# A helical minibinder against a large polyvalent protein associated domain

A tryptophan, set in a helix and accompanied by arginines and aromatic rings from nearby strands and loops, is the most distinctive residue of this site. The target is a large polyvalent protein associated domain-containing protein, possibly just one domain of it, and the binder is a helical miniprotein of 91 residues. All structures and binding changes described here are computational predictions, not experimental observations.

Target sequence: MFKIKEITLTRLEGRVGSDCFEPVTVTTFDEAKHILRNWGLTAPEFGYDKVRVEITFEDGFVYMDRYDLKRNDDGDLRKHIWEVCLINSGQLKPEYLTDEEYEDYLKNIRCKDWRRFLDRYEI

Starting binder: SGYEHLSKEERKEVVKELLKELGKLQNKYVINPDLRGNEEIRKLIRKAFKALEEAYENIGDSEKFVENVEEAEKLLRELEEEIERVLREAQ

Structure prediction before any mutation:
Amino acid sequence: MFKIKEITLTRLEGRVGSDCFEPVTVTTFDEAKHILRNWGLTAPEFGYDKVRVEITFEDGFVYMDRYDLKRNDDGDLRKHIWEVCLINSGQLKPEYLTDEEYEDYLKNIRCKDWRRFLDRYEI
Amino acid sequence: SGYEHLSKEERKEVVKELLKELGKLQNKYVINPDLRGNEEIRKLIRKAFKALEEAYENIGDSEKFVENVEEAEKLLRELEEEIERVLREAQ
């Protein structure tokens, strides 16, 4: 199993431009969770509530996704990644898609080995 | 003041530069365990974001824009001073 080397958090999409805030790099989910939670608690409705999450593993693999600071689950990044993997593996249908829309999504997704991803990396 | 002659685009750049400074202080707050959870620091951060939001919403009104920018600059100085005070006490 491969450990996380680093997690880089970059805030996106704000009212006055996309490059106002420097990225923050940490080495654990717990550190990342605290940053995401406290960014959400200290940044009012000026935008910048979408975060690009880049997780670099020790073997050089990079997991990339978008995280929303307005999540109601206390900014649980690990749970978010796990849910994305289950959706992409066909084991969890997103509530906002019909069965037909979800089947079409699964036909177009490139990676069919999300189970192997979860088993190979410490998530 | 130096702000009354700025175009709307130049005023956006003023807000952007102050947001960059505020973002650095906010990141210091969220990363450092000695700062996290400090209510006065959290309050100053939120007030500074609000002042910058008001400056941006009034970008076409020179007097209101300048008023809100100067308030944001004052809050940033207070925020810096409070952070330094708390870190000094944590030593």

Each round applies mutations to the reference, the best design so far. They are carried forward only if the variant improves on it.

## The binder's two contact helices

Predicted binding to the target, given I45M+E57P, drops sharply. In the reference, both positions lie in binder helix 2, where I45 rests against target T42 and E57 forms a salt bridge with target R15. The variant has no reliable placement on the target. Proline removes the charge and lacks a backbone amide hydrogen, so it may disturb the helix, although methionine could also contribute.

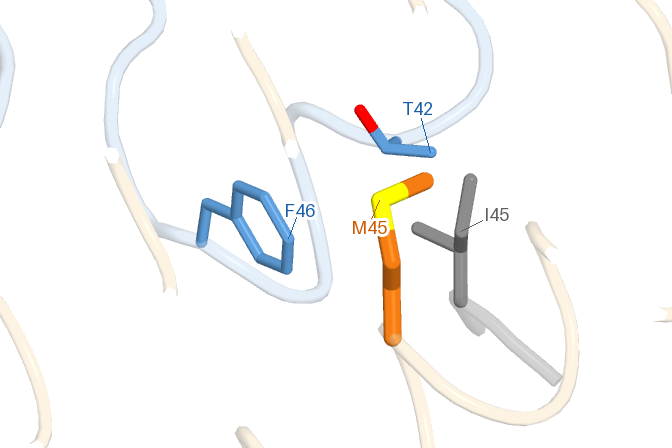
I45M near target T42 and F46, with the old side chain gray, the new one orange and target residues blue. Each close-up shows one of several predicted models, with close polar atoms joined by dashes; the text follows the consensus of the predictions, so the two can differ.

Were the binder to take on L19N+R46K+L52P, the expected result would be a large loss of binding. Binder L19, in helix 1, lies against target V16, C20 and F46. From helix 2, L52 also reaches F46, while R46 hydrogen-bonds to the backbone of target L41. No dependable complex emerges after mutation, plausibly because a polar amide enters a hydrophobic patch and a proline interrupts a helix.

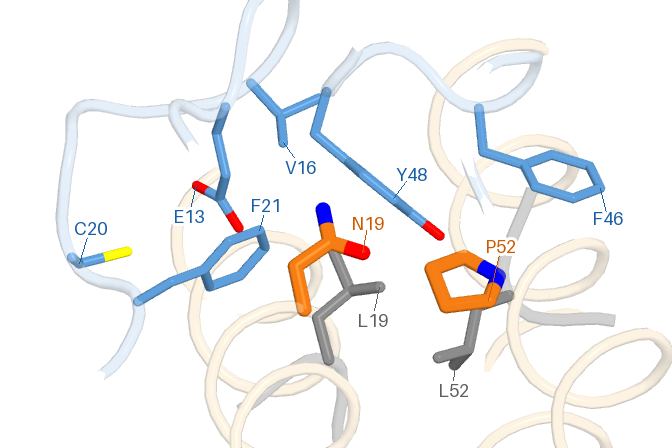
L19N and L52P near target V16, C20, F21 and F46.

## Around the target's tryptophan

Next to the reference, the K16R+N27K+E57A variant is predicted to bind far worse. Binder K16 originally pairs with target D19, N27 hydrogen-bonds to target W39, and E57 pairs with target R15. The variant's position is too uncertain to assign new contacts. Alanine cannot form a salt bridge, and lysine cannot accept a hydrogen bond as asparagine can, so several causes are possible.

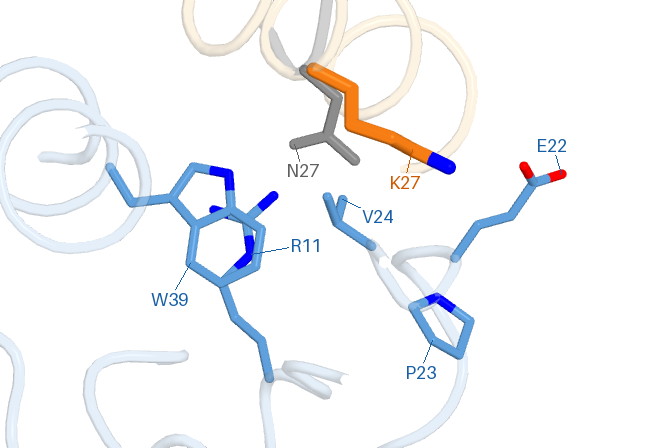
N27K near target R11, V24 and W39, with the variant laid onto the earlier design's pose.

For N27E+L52F versus the reference, the prediction is much weaker binding. Binder E27 gives up the hydrogen bond and packing with target W39 and only grazes target V24, while F52 keeps the contact with target F46. Binder Y29 gains a hydrogen bond to target N38, but V30 leaves target W39 and I31 leaves target V24. The losses cluster around position 27, suggesting that the longer, charged glutamate fits poorly there.

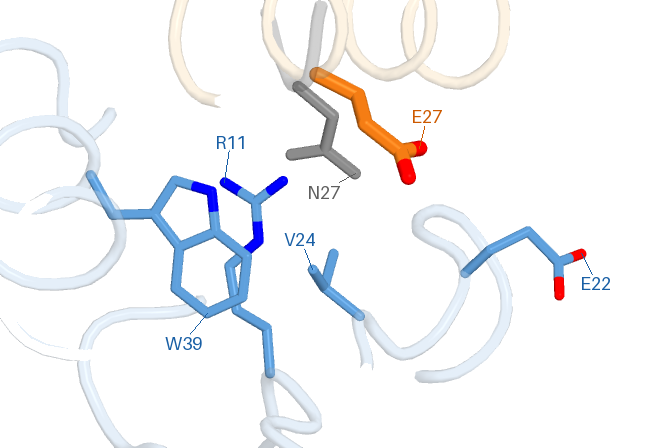
N27E near target R11, E22, V24 and W39.

Q26R+Y29F+F49M leaves the binder with far weaker modelled binding. In the reference, binder Q26 hydrogen-bonds to target R11 and T42, Y29 lies on T42, and F49 meets target F21, A43 and P44. The variant finds no convincing pose. An arginine facing target R11 could be repelled, and methionine lacks the flat ring of phenylalanine, but these effects cannot be separated.

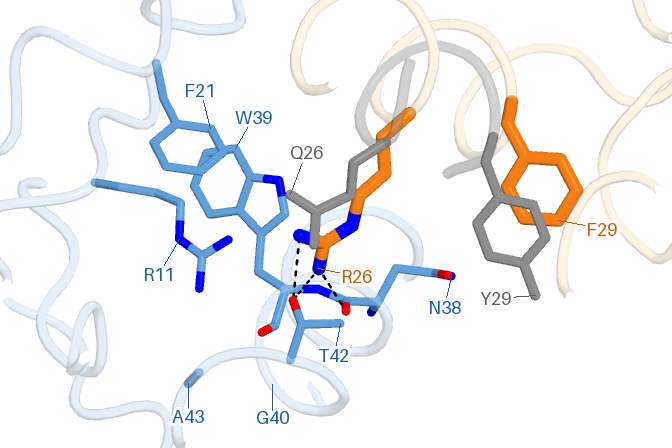
Q26R and Y29F near target R11, N38, W39 and T42.

Given G23W+N27W, computed binding falls steeply. Binder G23 only brushes target R11 and F21, and N27 sits one helical turn away, against target W39. The variant cannot be placed with confidence. A pair of bulky indole rings probably demands more room than this closely approaching face of helix 1 allows.

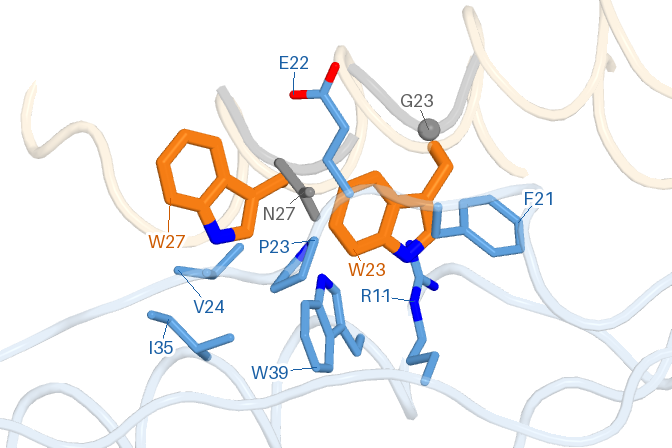
G23W and N27W near target R11, F21 and W39, with the variant laid onto the earlier design's pose.

Were the binder to adopt K24H+I31Y, a large loss of binding would be expected. In helix 1, H24 loses the faint contact that K24 makes with target E22. Binder Y31 still rests on target V24, as isoleucine does, and adds a hydrogen bond to the backbone of target T25. These modest changes do not explain the size of the loss.

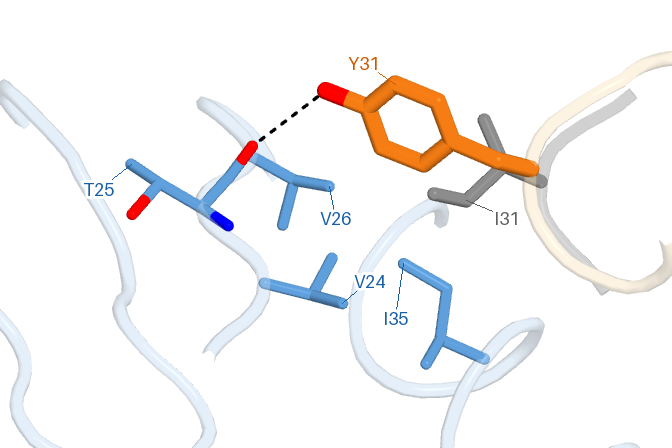
I31Y near target V24, T25, V26 and I35.

## The target's loops from R15 to F46

Compared with the reference, V14A+L19V+Y29V is predicted to bind better. Binder V19 retains leucine's contacts with target V16, C20 and F46 and adds target F21, so a shorter hydrophobic side chain may seat more snugly. Binder position 14 stays clear of the target, and V29 gives up tyrosine's contact with target T42. Elsewhere, binder R36 gains target N38 and I31 loses target V24. No mutation can be credited alone, and all three pass into the new reference.

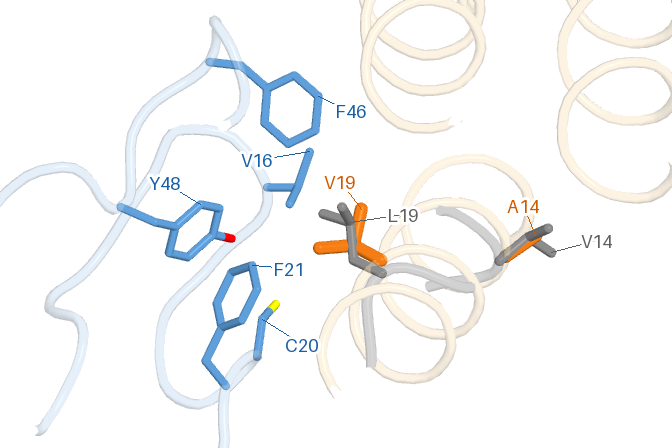
L19V and V14A, with target V16, C20, F21, F46 and Y48.

For G23S+E53S against this reference, the prediction is stronger binding. Binder S23 hydrogen-bonds to target R11 and packs against F21, which glycine scarcely reaches. Binder E53, by now lying against target E45 and F46 without its original salt bridge, becomes a serine that keeps F46 and hydrogen-bonds to target R15. Binder N27 also gains a hydrogen bond to target R11, although K16 loses its salt bridge with target D19. Small hydroxyl groups appear to suit these arginines, and both mutations join the reference.

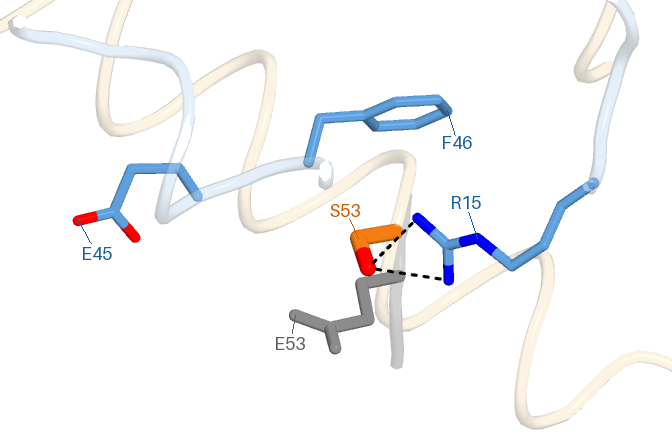
E53S near target R15, E45 and F46.

F49A+S53M leaves the binder much weaker in predicted affinity. Binder F49 now sits among target F21, F46 and Y48, whereas alanine reaches only E45 and F46. Binder M53 spreads over target R15, V16, E45 and F46 but forfeits serine's hydrogen bond, and Y56 loses its hold on target R15. The wider methionine contact seems a poor exchange for aromatic packing and hydrogen bonds.

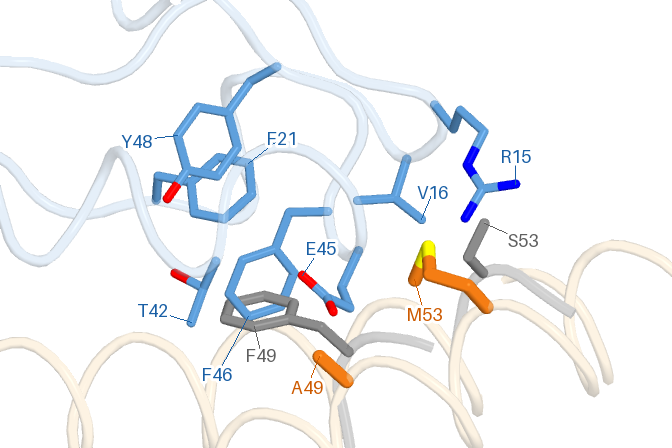
F49A and S53M near target R15, F21, F46 and Y48.

With P33K+S53M, modelled binding drops heavily. Binder position 33, in a loop, has no lasting target contact as either residue. Binder M53 touches target R15 and F46 without the hydrogen bond, while F49 loses target Y48 and R46 loses target E45. Methionine is the likelier cause, although replacing proline could alter the loop.

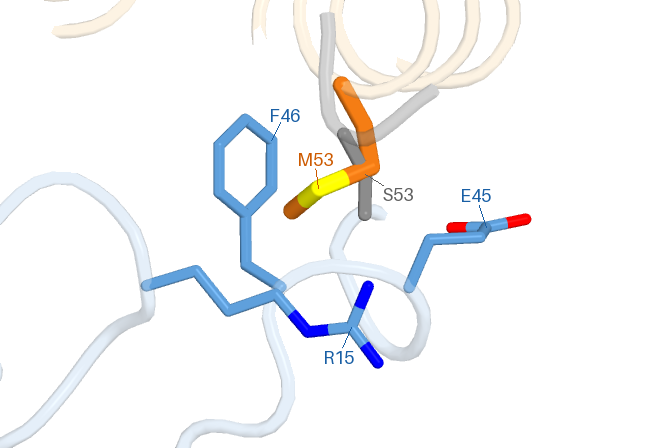
S53M beside target R15, E45 and F46.

Were the binder to carry N32A+R46Q+S53M, the predicted result would be a large loss of binding. Binder loop position 32 remains away from the target, Q46 trades packing on target E45 for glancing contacts with L41 and T42, and M53 keeps only target F46. Binder S23 and N27 both lose their hydrogen bonds to target R11. S53M is never tested alone, but its recurring loss of the bond to target R15 suggests that serine suits the position better.

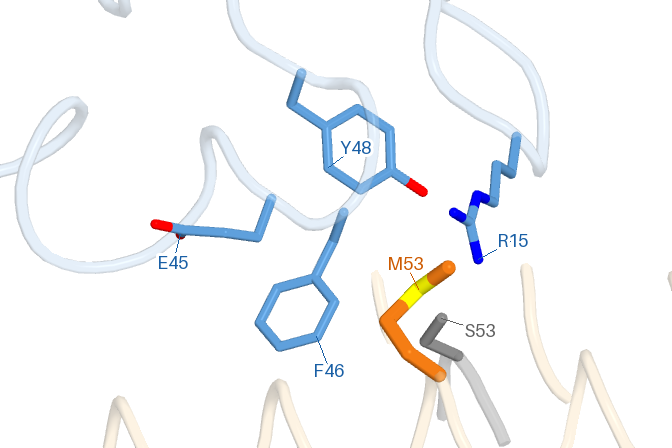
S53M with target R15, E45, F46 and Y48.

## The patch at target V16 and C20

Beside the reference, V19I+K20L+L52W is expected to bind far worse. Binder I19 keeps valine's partners, L20 adds target F21 to lysine's contact with C20, and W52 packs on target V16 and F46, where leucine only skims F46. However, binder S23 and N27 lose their hydrogen bonds to target R11, and N27 loses its bond to the backbone of target E22. The extra bulk may push helix 1 away from these polar partners.

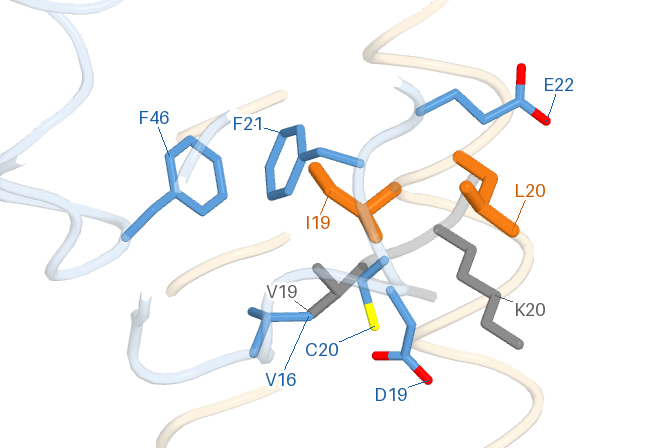
V19I and K20L near target V16, C20, F21 and F46.

K16E+D34V, set against the reference, gives much weaker computed binding. Binder E16 keeps target V16 but loses C20, and loop position 34 remains out of contact. Binder helix 2 gains contacts with target T42, A43 and P44 while losing L41, E45 and Y48. The charge reversal may be unfavorable near target D19, even though the reference has no salt bridge there.

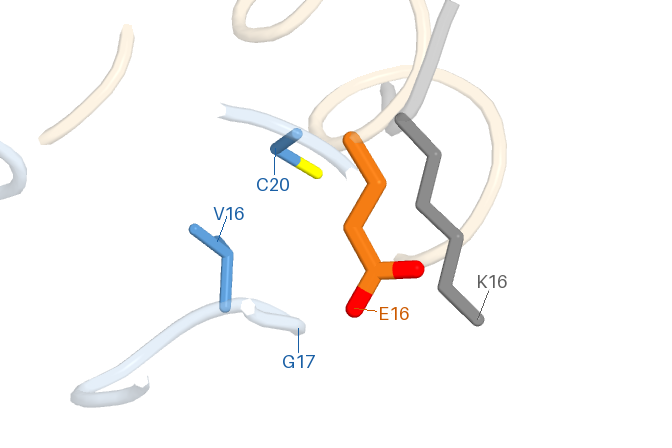
K16E near target V16, G17 and C20.

K16E+E63K leaves the binder with a much lower predicted affinity. Here binder E16 keeps both target V16 and C20, and position 63, in helix 3, is off the interface before and after. Binder helix 2 again loses target L41, E45 and Y48. The repeated pattern points to K16E, perhaps through its charge, though its own contacts do not explain the result.

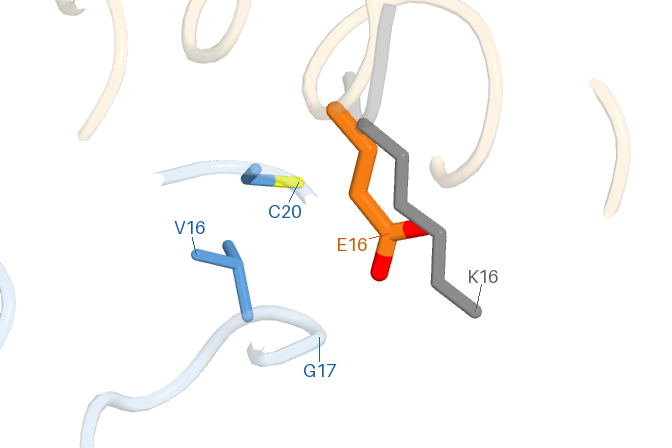
K16E beside target V16, G17 and C20.

## The aromatic cluster at target F21, F46 and Y48

Predicted binding, given F49L+L52V+Y56W, falls a long way. Binder L49 touches target T42 and F46 but loses F21 and Y48, while position 52 still only grazes F46. Binder W56 loses tyrosine's packing on target R15 and V16 and its hydrogen bond to the R15 backbone. The whole binder shifts, and S23 parts from target R11, perhaps because helix 2 has lost its aromatic anchors.

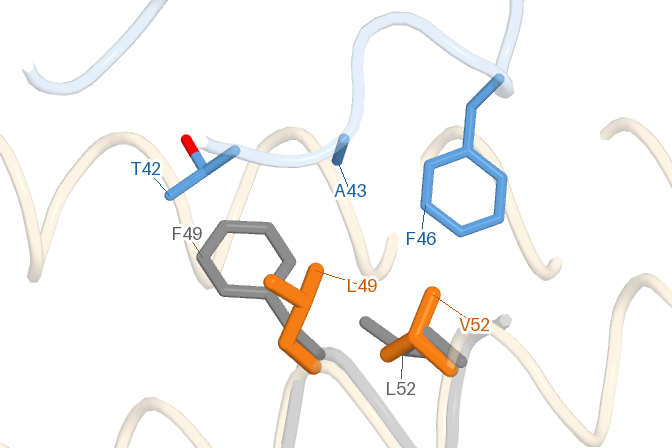
F49L and L52V near target T42, A43 and F46, with the old binder laid onto the new pose.

Were the binder to take on Q26S+F49V, a large fall in binding would be expected. Binder Q26 hydrogen-bonds to target R11, T42 and Y48 and lies against W39, whereas the shorter serine bonds only to N38. Binder V49 meets target T42, E45 and F46 but misses F21 and Y48. Binder S23 and N27 also lose target R11, suggesting that the polar network depends on the reach of glutamine, the phenylalanine ring, or both.

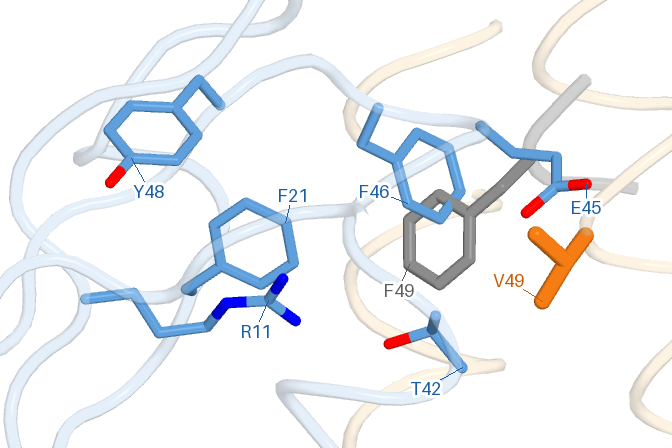
F49V near target F21, T42, E45, F46 and Y48.

Next to the reference, the V30L+F49Y variant is modelled as binding far worse. Binder L30 keeps target I35 and N38 but loses W39, and Y49 exchanges target F21 and Y48 for T42 and A43 while keeping F46. Binder K16 regains its salt bridge with target D19, but Q26 leaves target W39 and N27 loses its bond to target R11. Even these conservative enlargements appear to exceed the available space.

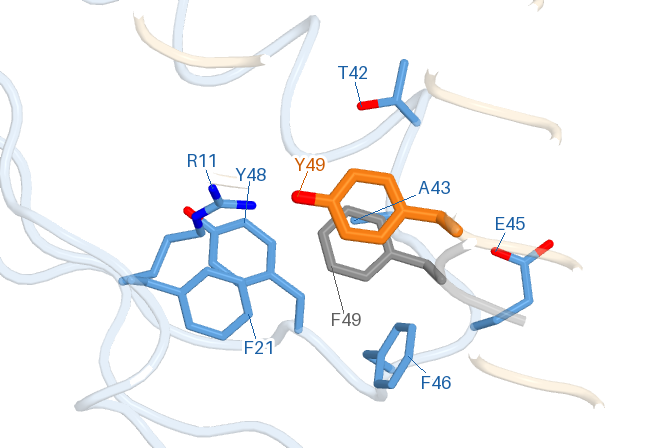
F49Y near target F21, T42, A43, F46 and Y48.

## What the site asks of a binder

The best design carries V14A+L19V+G23S+Y29V+E53S. It has a confidently modelled interface and is predicted to bind far better than the starting binder.

Final binder: SGYEHLSKEERKEAVKELVKELSKLQNKVVINPDLRGNEEIRKLIRKAFKALSEAYENIGDSEKFVENVEEAEKLLRELEEEIERVLREAQ

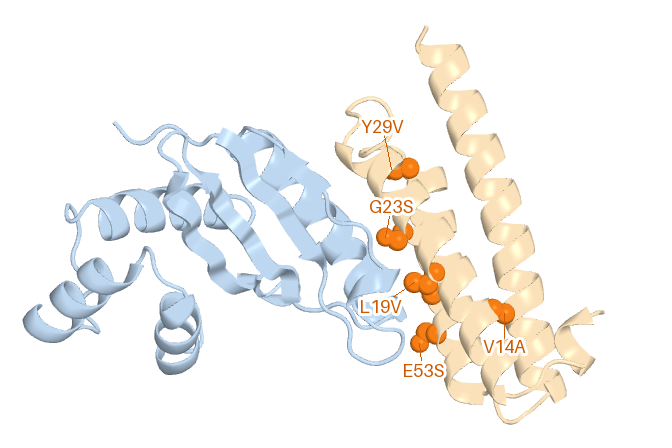
The final complex, with the target pale blue, the binder pale orange and side chains that differ from the start shown as orange spheres.

Since every variant combines mutations, the preferences at single positions are inferences. On binder helix 1, the predictions favor a compact polar group of S23, Q26 and N27 around target R11, with Q26, N27 and a small hydrophobic V30 against target W39. They also favor valine at binder position 19 for target C20, F21 and F46, and a retained lysine at position 16.

On binder helix 2, they favor phenylalanine at 49, the only residue tried there that is seen to engage target F21, F46 and Y48 together. Target R15 is best served by a small hydroxyl at binder position 53, tyrosine at 56 and an acid at 57.

The predictions disfavor proline within helix 2, glutamate at binder position 16, charge or bulk at 27, methionine at 53, and added hydrophobic bulk that costs hydrogen bonds to the target's arginines. Overall, they favor side chains just large enough to meet the target's aromatic rings while keeping R11 and R15 within hydrogen-bonding reach.